# Shaping a nanobody against bacterial ribosomal protein uS9

This site on uS9, a protein of the small ribosomal subunit, poses a problem of mixed chemistry. Its strands carry arginines among hydroxyl-bearing and hydrophobic side chains, while the adjoining loops place acids close to lysines. A binder must accommodate both charges and find partners for the polar groups it buries.

Target sequence: MTKTGQNQDYTHAVGRRKTAVARVRIINDKSKGLNITVNGKDFKEYFPYFQWQETILAPLKVAGRENITISVRVAGGGQRGQADSVGHGISRALLKTDETLRPNLKKEKLLTRDSRKKERKKPGLKKARKAPQWSKR

Starting nanobody: QVQLQESGGGLVQAGGSLRLSCTTSGFTSSLALLSWFRQAPGEEREFVGRIILRKGETRYADSVKGRFTISRDNAKNTFYLQMNSLKTEDTAVYYCAAFDNVTFEDYWGQGTQVTVSS

The predicted pose of the binder on its target:
Amino acid sequence: MTKTGQNQDYTHAVGRRKTAVARVRIINDKSKGLNITVNGKDFKEYFPYFQWQETILAPLKVAGRENITISVRVAGGGQRGQADSVGHGISRALLKTDETLRPNLKKEKLLTRDSRKKERKKPGLKKARKAPQWSKR
Amino acid sequence: QVQLQESGGGLVQAGGSLRLSCTTSGFTSSLALLSWFRQAPGEEREFVGRIILRKGETRYADSVKGRFTISRDNAKNTFYLQMNSLKTEDTAVYYCAAFDNVTFEDYWGQGTQVTVSS
């Protein structure tokens, strides 16, 4: 029996969101069409909610790389967190295949673990919470 | 027990042909891709080619493109590397390797020696 962790010819990255962790491998970046497998299932079967599917597809659309075969193992968290972690991992894997993607992926906030805009203070936060501002204060 | 076994290596004259086999066992329908690599003495392991099982798409290193072909016998769980127009620089130990979508792991065979004499 033979088993090892040596690299084959593919790109590996890890994505994270809260406690969710996604191990992502780009199997072929010049496929005929898109194939994404998550935990042994098609990604639309594993993530049936359309918005989670869009989260996973976002980095591929931003990078223009939708002729691609990707395999993912995801664990931890809930399904939303898992979908976010998959999108994050795909973004990082794409970057390893082509560093020139960095500006576009970064512009869309796809390289951070938390895809929400990071809380940058809004001045005046003392907030009051005032109810969501209306503009602002 | 997942296993990969290469066979078909040997000595061949330059310009000749040789077909390597990789027999797989212990994979249930989860095998995602099968690759061939080679390693000459004193060199790092080099990618030769791969086949993605779901779609049958193949990709080859530039150094072997047009000369080597990967195929599969669905009934025998066996993959082939057909090597044509062999050159002395093709001399190496050839390995097959598999990636399994369910275990998410890579598996490697033990290798088979190919020697191309001028």

All structures and binding outcomes here are computational predictions, not measurements. Numbering is sequential along each chain and follows no antibody scheme. Each variant is made from the best nanobody so far, the incumbent, and compared with it.

## 1. E57->S

In the binder's CDR2, E57 hydrogen-bonds to target N28, S31 and the backbone of K32. Shortening it to serine is predicted to be strongly beneficial, and the variant becomes the incumbent. The pose shifts, S57 hydrogen-bonds to target D29, and binder K55 forms a salt bridge with that aspartate. Removing a negative charge probably eases the approach to D29.

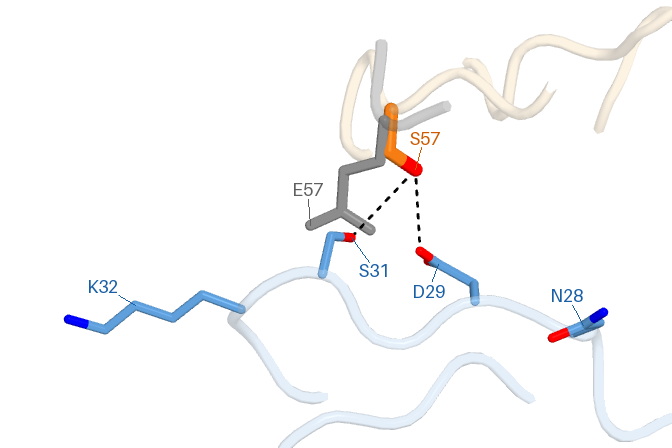
E57->S beside target N28, D29, S31 and K32, with the old side chain gray, the new one orange and target residues blue. In every panel, a dashed line is a polar contact in that particular model; the description keeps to bonds found in a majority of the models.

## 2. V102->L and D106->W

In CDR3, V102 only grazes target N39, G40 and R73, while D106 forms a salt bridge with target R25. Together the edits are predicted to be strongly deleterious. No reliable pose emerges. Losing the charge pair is a plausible cause, but the two effects cannot be separated.

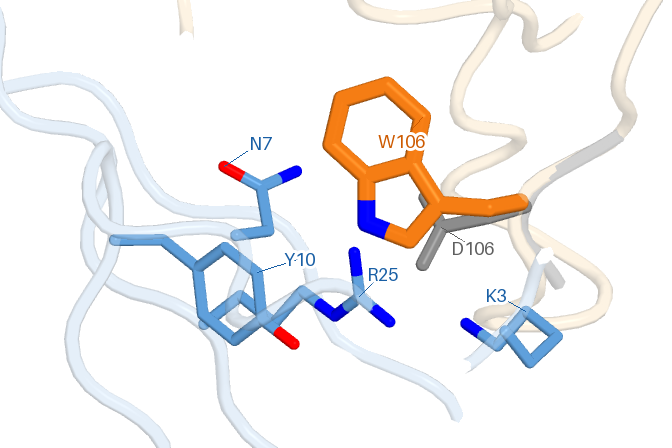
D106->W laid onto the incumbent's pose, with target K3, N7, Y10 and R25.

## 3. N101->H

CDR3 residue N101 rests against target T37 and hydrogen-bonds to S71. Histidine is predicted to be roughly neutral, so the incumbent stays. H101 keeps both contacts and also reaches target G40, apparently doing much the same job.

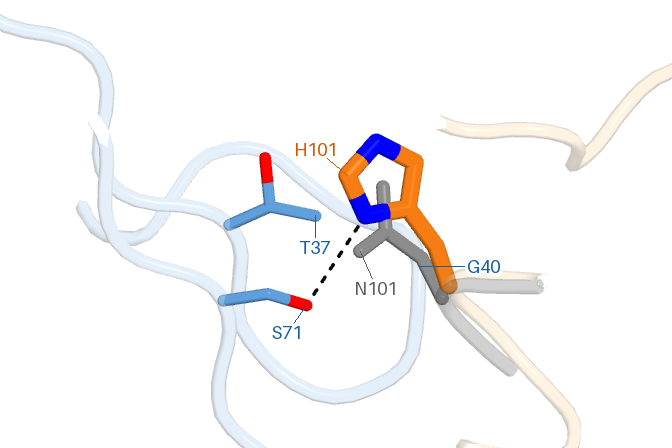
N101->H with target T37, G40 and S71.

## 4. F104->Y

F104, in CDR3, lies across the target strands at R23 to R25 and S71 to R73. Adding a hydroxyl is predicted to be deleterious. Tyrosine retains most of the packing and hydrogen-bonds to the target backbone at R23, R25 and S71. Those bonds may not repay the cost of stripping water from the hydroxyl.

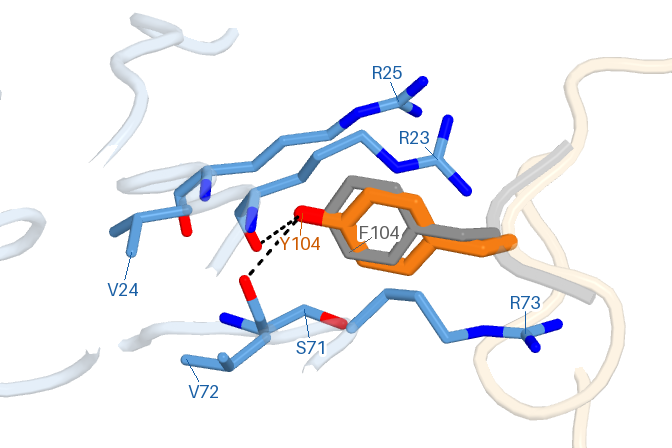
F104->Y with target R23, V24, R25, S71, V72 and R73.

## 5. N101->P

Proline replaces the asparagine that contacts target T37 and S71. The predicted effect is strongly deleterious. P101 merely brushes the target, with no bond to S71, and binder R54 and K55 lose contacts too. In this sequence context, the stiffer loop seems unable to settle against the strand.

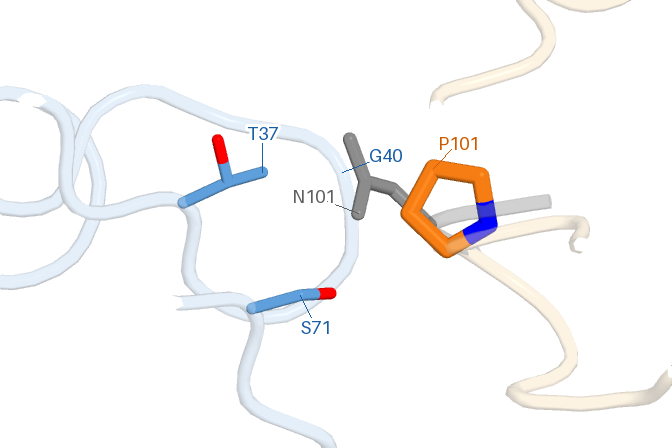
N101->P with target T37, G40 and S71.

## 6. F99->W

The ring of CDR3 residue F99 sits against target R25 and S71. Enlarging it to tryptophan is predicted to be strongly deleterious. The binder cannot be placed with confidence, so a poor fit of the larger ring is only a conjecture.

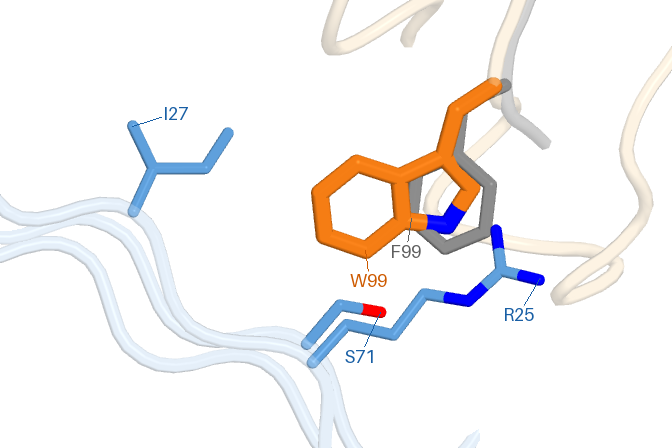
F99->W with target R25, I27 and S71.

## 7. R59->Q and F99->W

The same ring edit, over target R25 and S71, is combined with replacement of R59, a CDR2 salt-bridge partner of target D9. This pair is also predicted to be strongly deleterious. Q59 touches target D29 instead, and W99 adds contacts with Y10 and I27, while binder R54 and K55 lose some of theirs. Tryptophan alone could account for the result, leaving the cost of glutamine unknown.

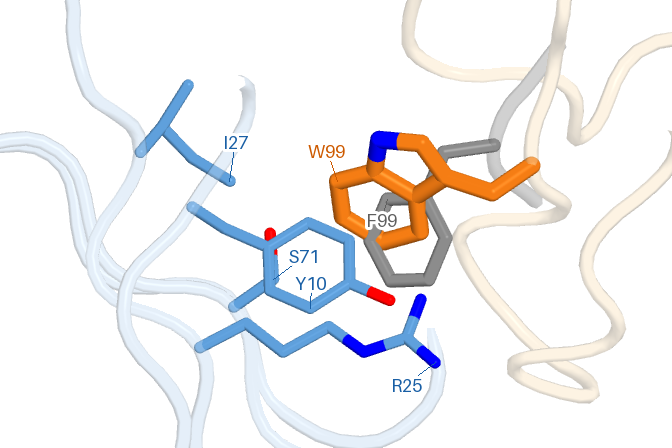
F99->W with target Y10, R25, I27 and S71.

## 8. K55->D

In CDR2, K55 pairs with target D29 and hydrogen-bonds to T69 and the backbone of S31 and G33. Reversing its charge is predicted to be beneficial, and D55 is carried forward. In a shifted pose it packs against target K32 and makes backbone hydrogen bonds with it, while binder S35 regains a bond to target Q8. An acid may suit the neighborhood of that lysine, though the repositioning could matter as much.

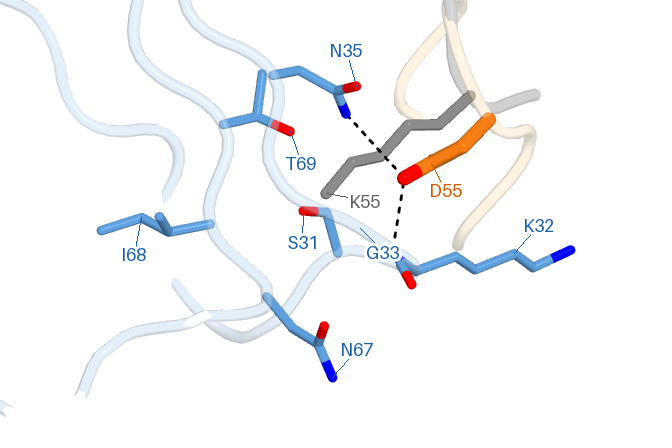
K55->D with target S31, K32, G33, N35, N67, I68 and T69.

## 9. I52->R

CDR2 residue I52 nestles among target I27, S31 and T69. Arginine here is predicted to be strongly deleterious. There is no dependable pose to inspect, but a long, charged side chain probably fits badly where a compact hydrophobic one sat.

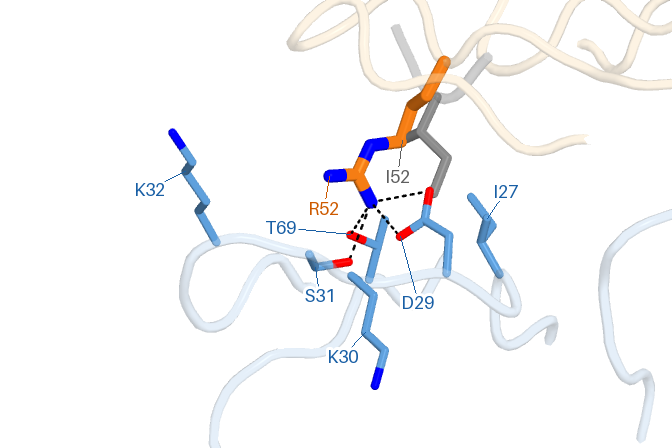
I52->R with target I27, D29, K30, S31, K32 and T69.

## 10. D106->V

In the incumbent, D106 hydrogen-bonds to target Q8 and Y10 and pairs with R25. The change to valine is predicted to be strongly deleterious, and the pose becomes uncertain. Valine's side chain can make none of these polar interactions. Together with variant 2, this suggests that the carboxylate itself matters.

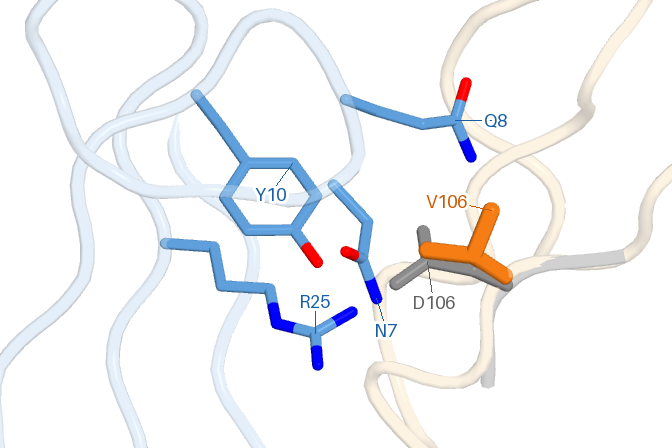
D106->V laid onto the incumbent's pose, with target N7, Q8, Y10 and R25.

## 11. I52->F

An aromatic ring replaces the isoleucine touching target I27, S31 and T69. This edit is predicted to be strongly deleterious. F52 keeps only T69, and binder R50 and D55 lose hydrogen bonds to the target loop. The position appears to need a particular shape as well as hydrophobicity.

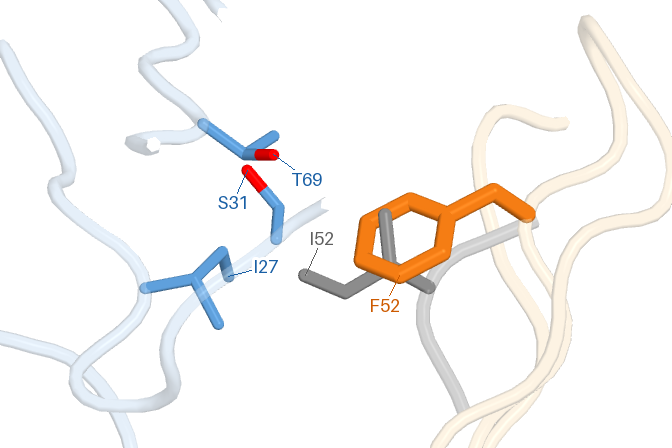
I52->F with target I27, S31 and T69.

## 12. N101->P and T103->N

In CDR3, N101 contacts target T37 and S71, and the backbone of T103 hydrogen-bonds to target R73. The combination is predicted to be beneficial, and both edits enter the incumbent. The pose shifts: P101 lies against target T69 and bonds to S71 through its backbone, N103 keeps the R73 bond, and binder R54 gains a salt bridge to target D29.

Proline fares differently than in variant 5, so N103, D55 or both probably allow a pose that accommodates it.

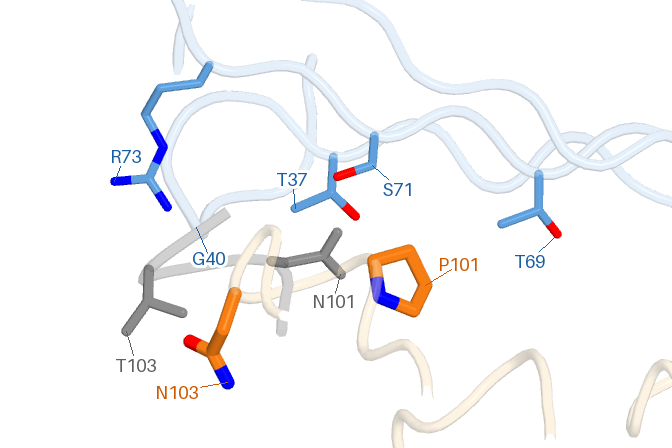
N101->P and T103->N with target T37, G40, T69, S71 and R73.

## 13. R50->H and P101->L

CDR2 residue R50 forms a salt bridge with target D9, while P101 meets target T69 and S71. Replacing both is predicted to be strongly deleterious. H50 hydrogen-bonds to D9 without the charge pairing, and L101 moves onto target I27, which binder I52 loses as the pose shifts. Contacts with target Q8 also thin out. Either edit could be responsible.

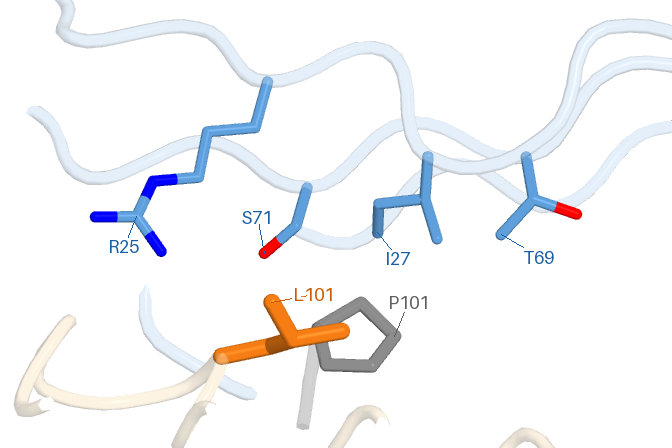
P101->L with target R25, I27, T69 and S71.

## 14. R54->S

R54, in CDR2, now pairs with target D29 and hydrogen-bonds to S31 and G33. Serine is predicted to be strongly deleterious. It makes no lasting target contact, and binder I52 loses target I27. Arginine's reach and charge likely anchor CDR2 to this loop.

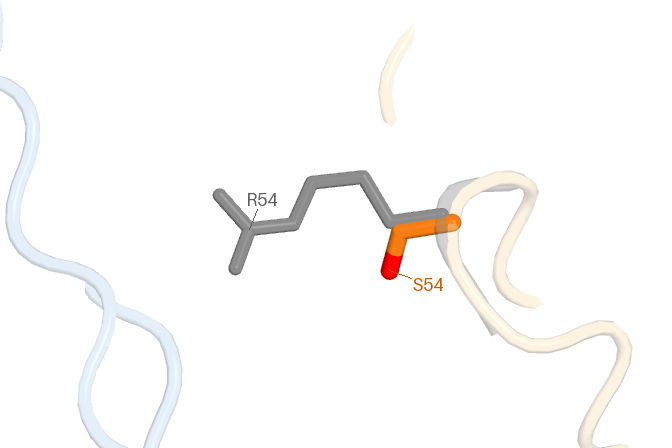
R54->S, with the incumbent laid onto the variant's pose.

## 15. P101->N

Asparagine returns in place of the proline at target T69 and S71, with binder N103 retained. The reversal is predicted to be strongly deleterious. N101 still bonds to S71, but the pose shifts and binder R54 loses its bridge to target D29. Thus N103 alone does not explain the gain in variant 12. Proline matters in this context, perhaps by setting the orientation of the whole binder.

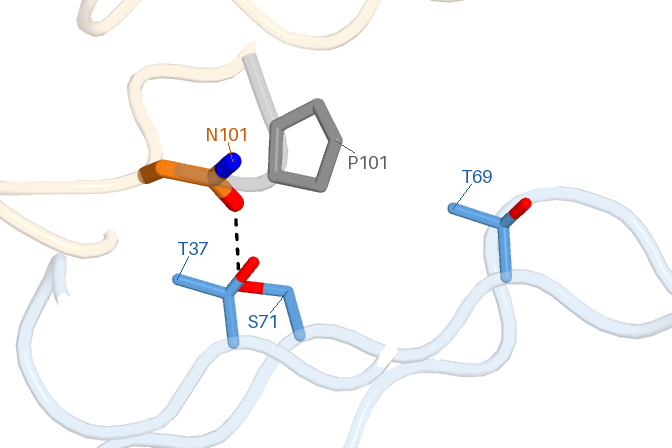
P101->N with target T37, T69 and S71.

## 16. L33->F

In CDR1, L33 touches target D9 and I27. The predicted effect of phenylalanine is strongly deleterious. F33 retains only I27, and the binder adopts a different pose, suggesting that the ring is too bulky for the previous arrangement.

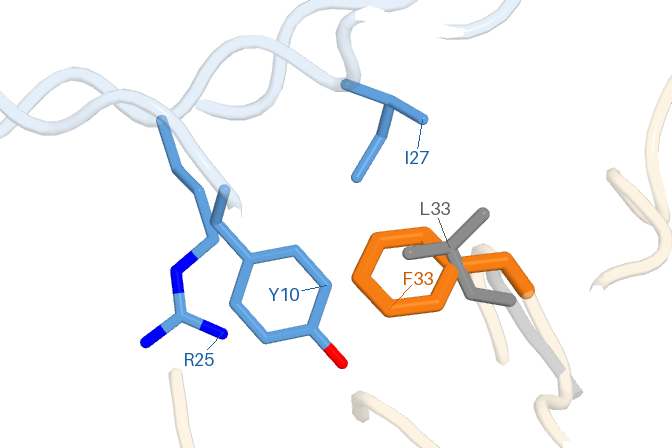
L33->F with target Y10, R25 and I27, the incumbent laid onto the variant's pose.

## What the target asks of a binder

The best design is variant 12, which carries K55->D, E57->S, N101->P and T103->N. Together these edits are predicted to be strongly beneficial relative to the start, and the interface is modelled with confidence.

Final sequence: QVQLQESGGGLVQAGGSLRLSCTTSGFTSSLALLSWFRQAPGEEREFVGRIILRDGSTRYADSVKGRFTISRDNAKNTFYLQMNSLKTEDTAVYYCAAFDPVNFEDYWGQGTQVTVSS

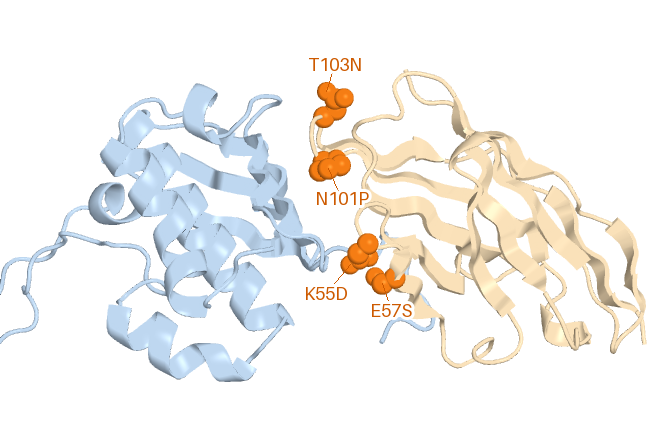
The final complex, with the target pale blue, the binder pale orange and side chains that differ from the start as orange spheres.

Over the target strands, the predictions favor phenylalanine at binder positions 99 and 104, with aliphatic L33 and I52 against target I27. Around this core they favor matched charges: binder D106 against target R25, and binder R54 against target D29. Binder R50 and R59 both pair with target D9, although neither is tested alone. Near the target's D29 loop, a small neutral residue at binder position 57 and an acid at 55 are preferred. Proline at 101 is favored in the company of D55 and N103.

The predictions disfavor larger side chains at 33, 52 and 99, a hydroxyl on the ring at 104, and loss of charge at 54 or 106. Extra contacts do not ensure a better predicted design, and an edit deserves a fresh test when its surroundings change.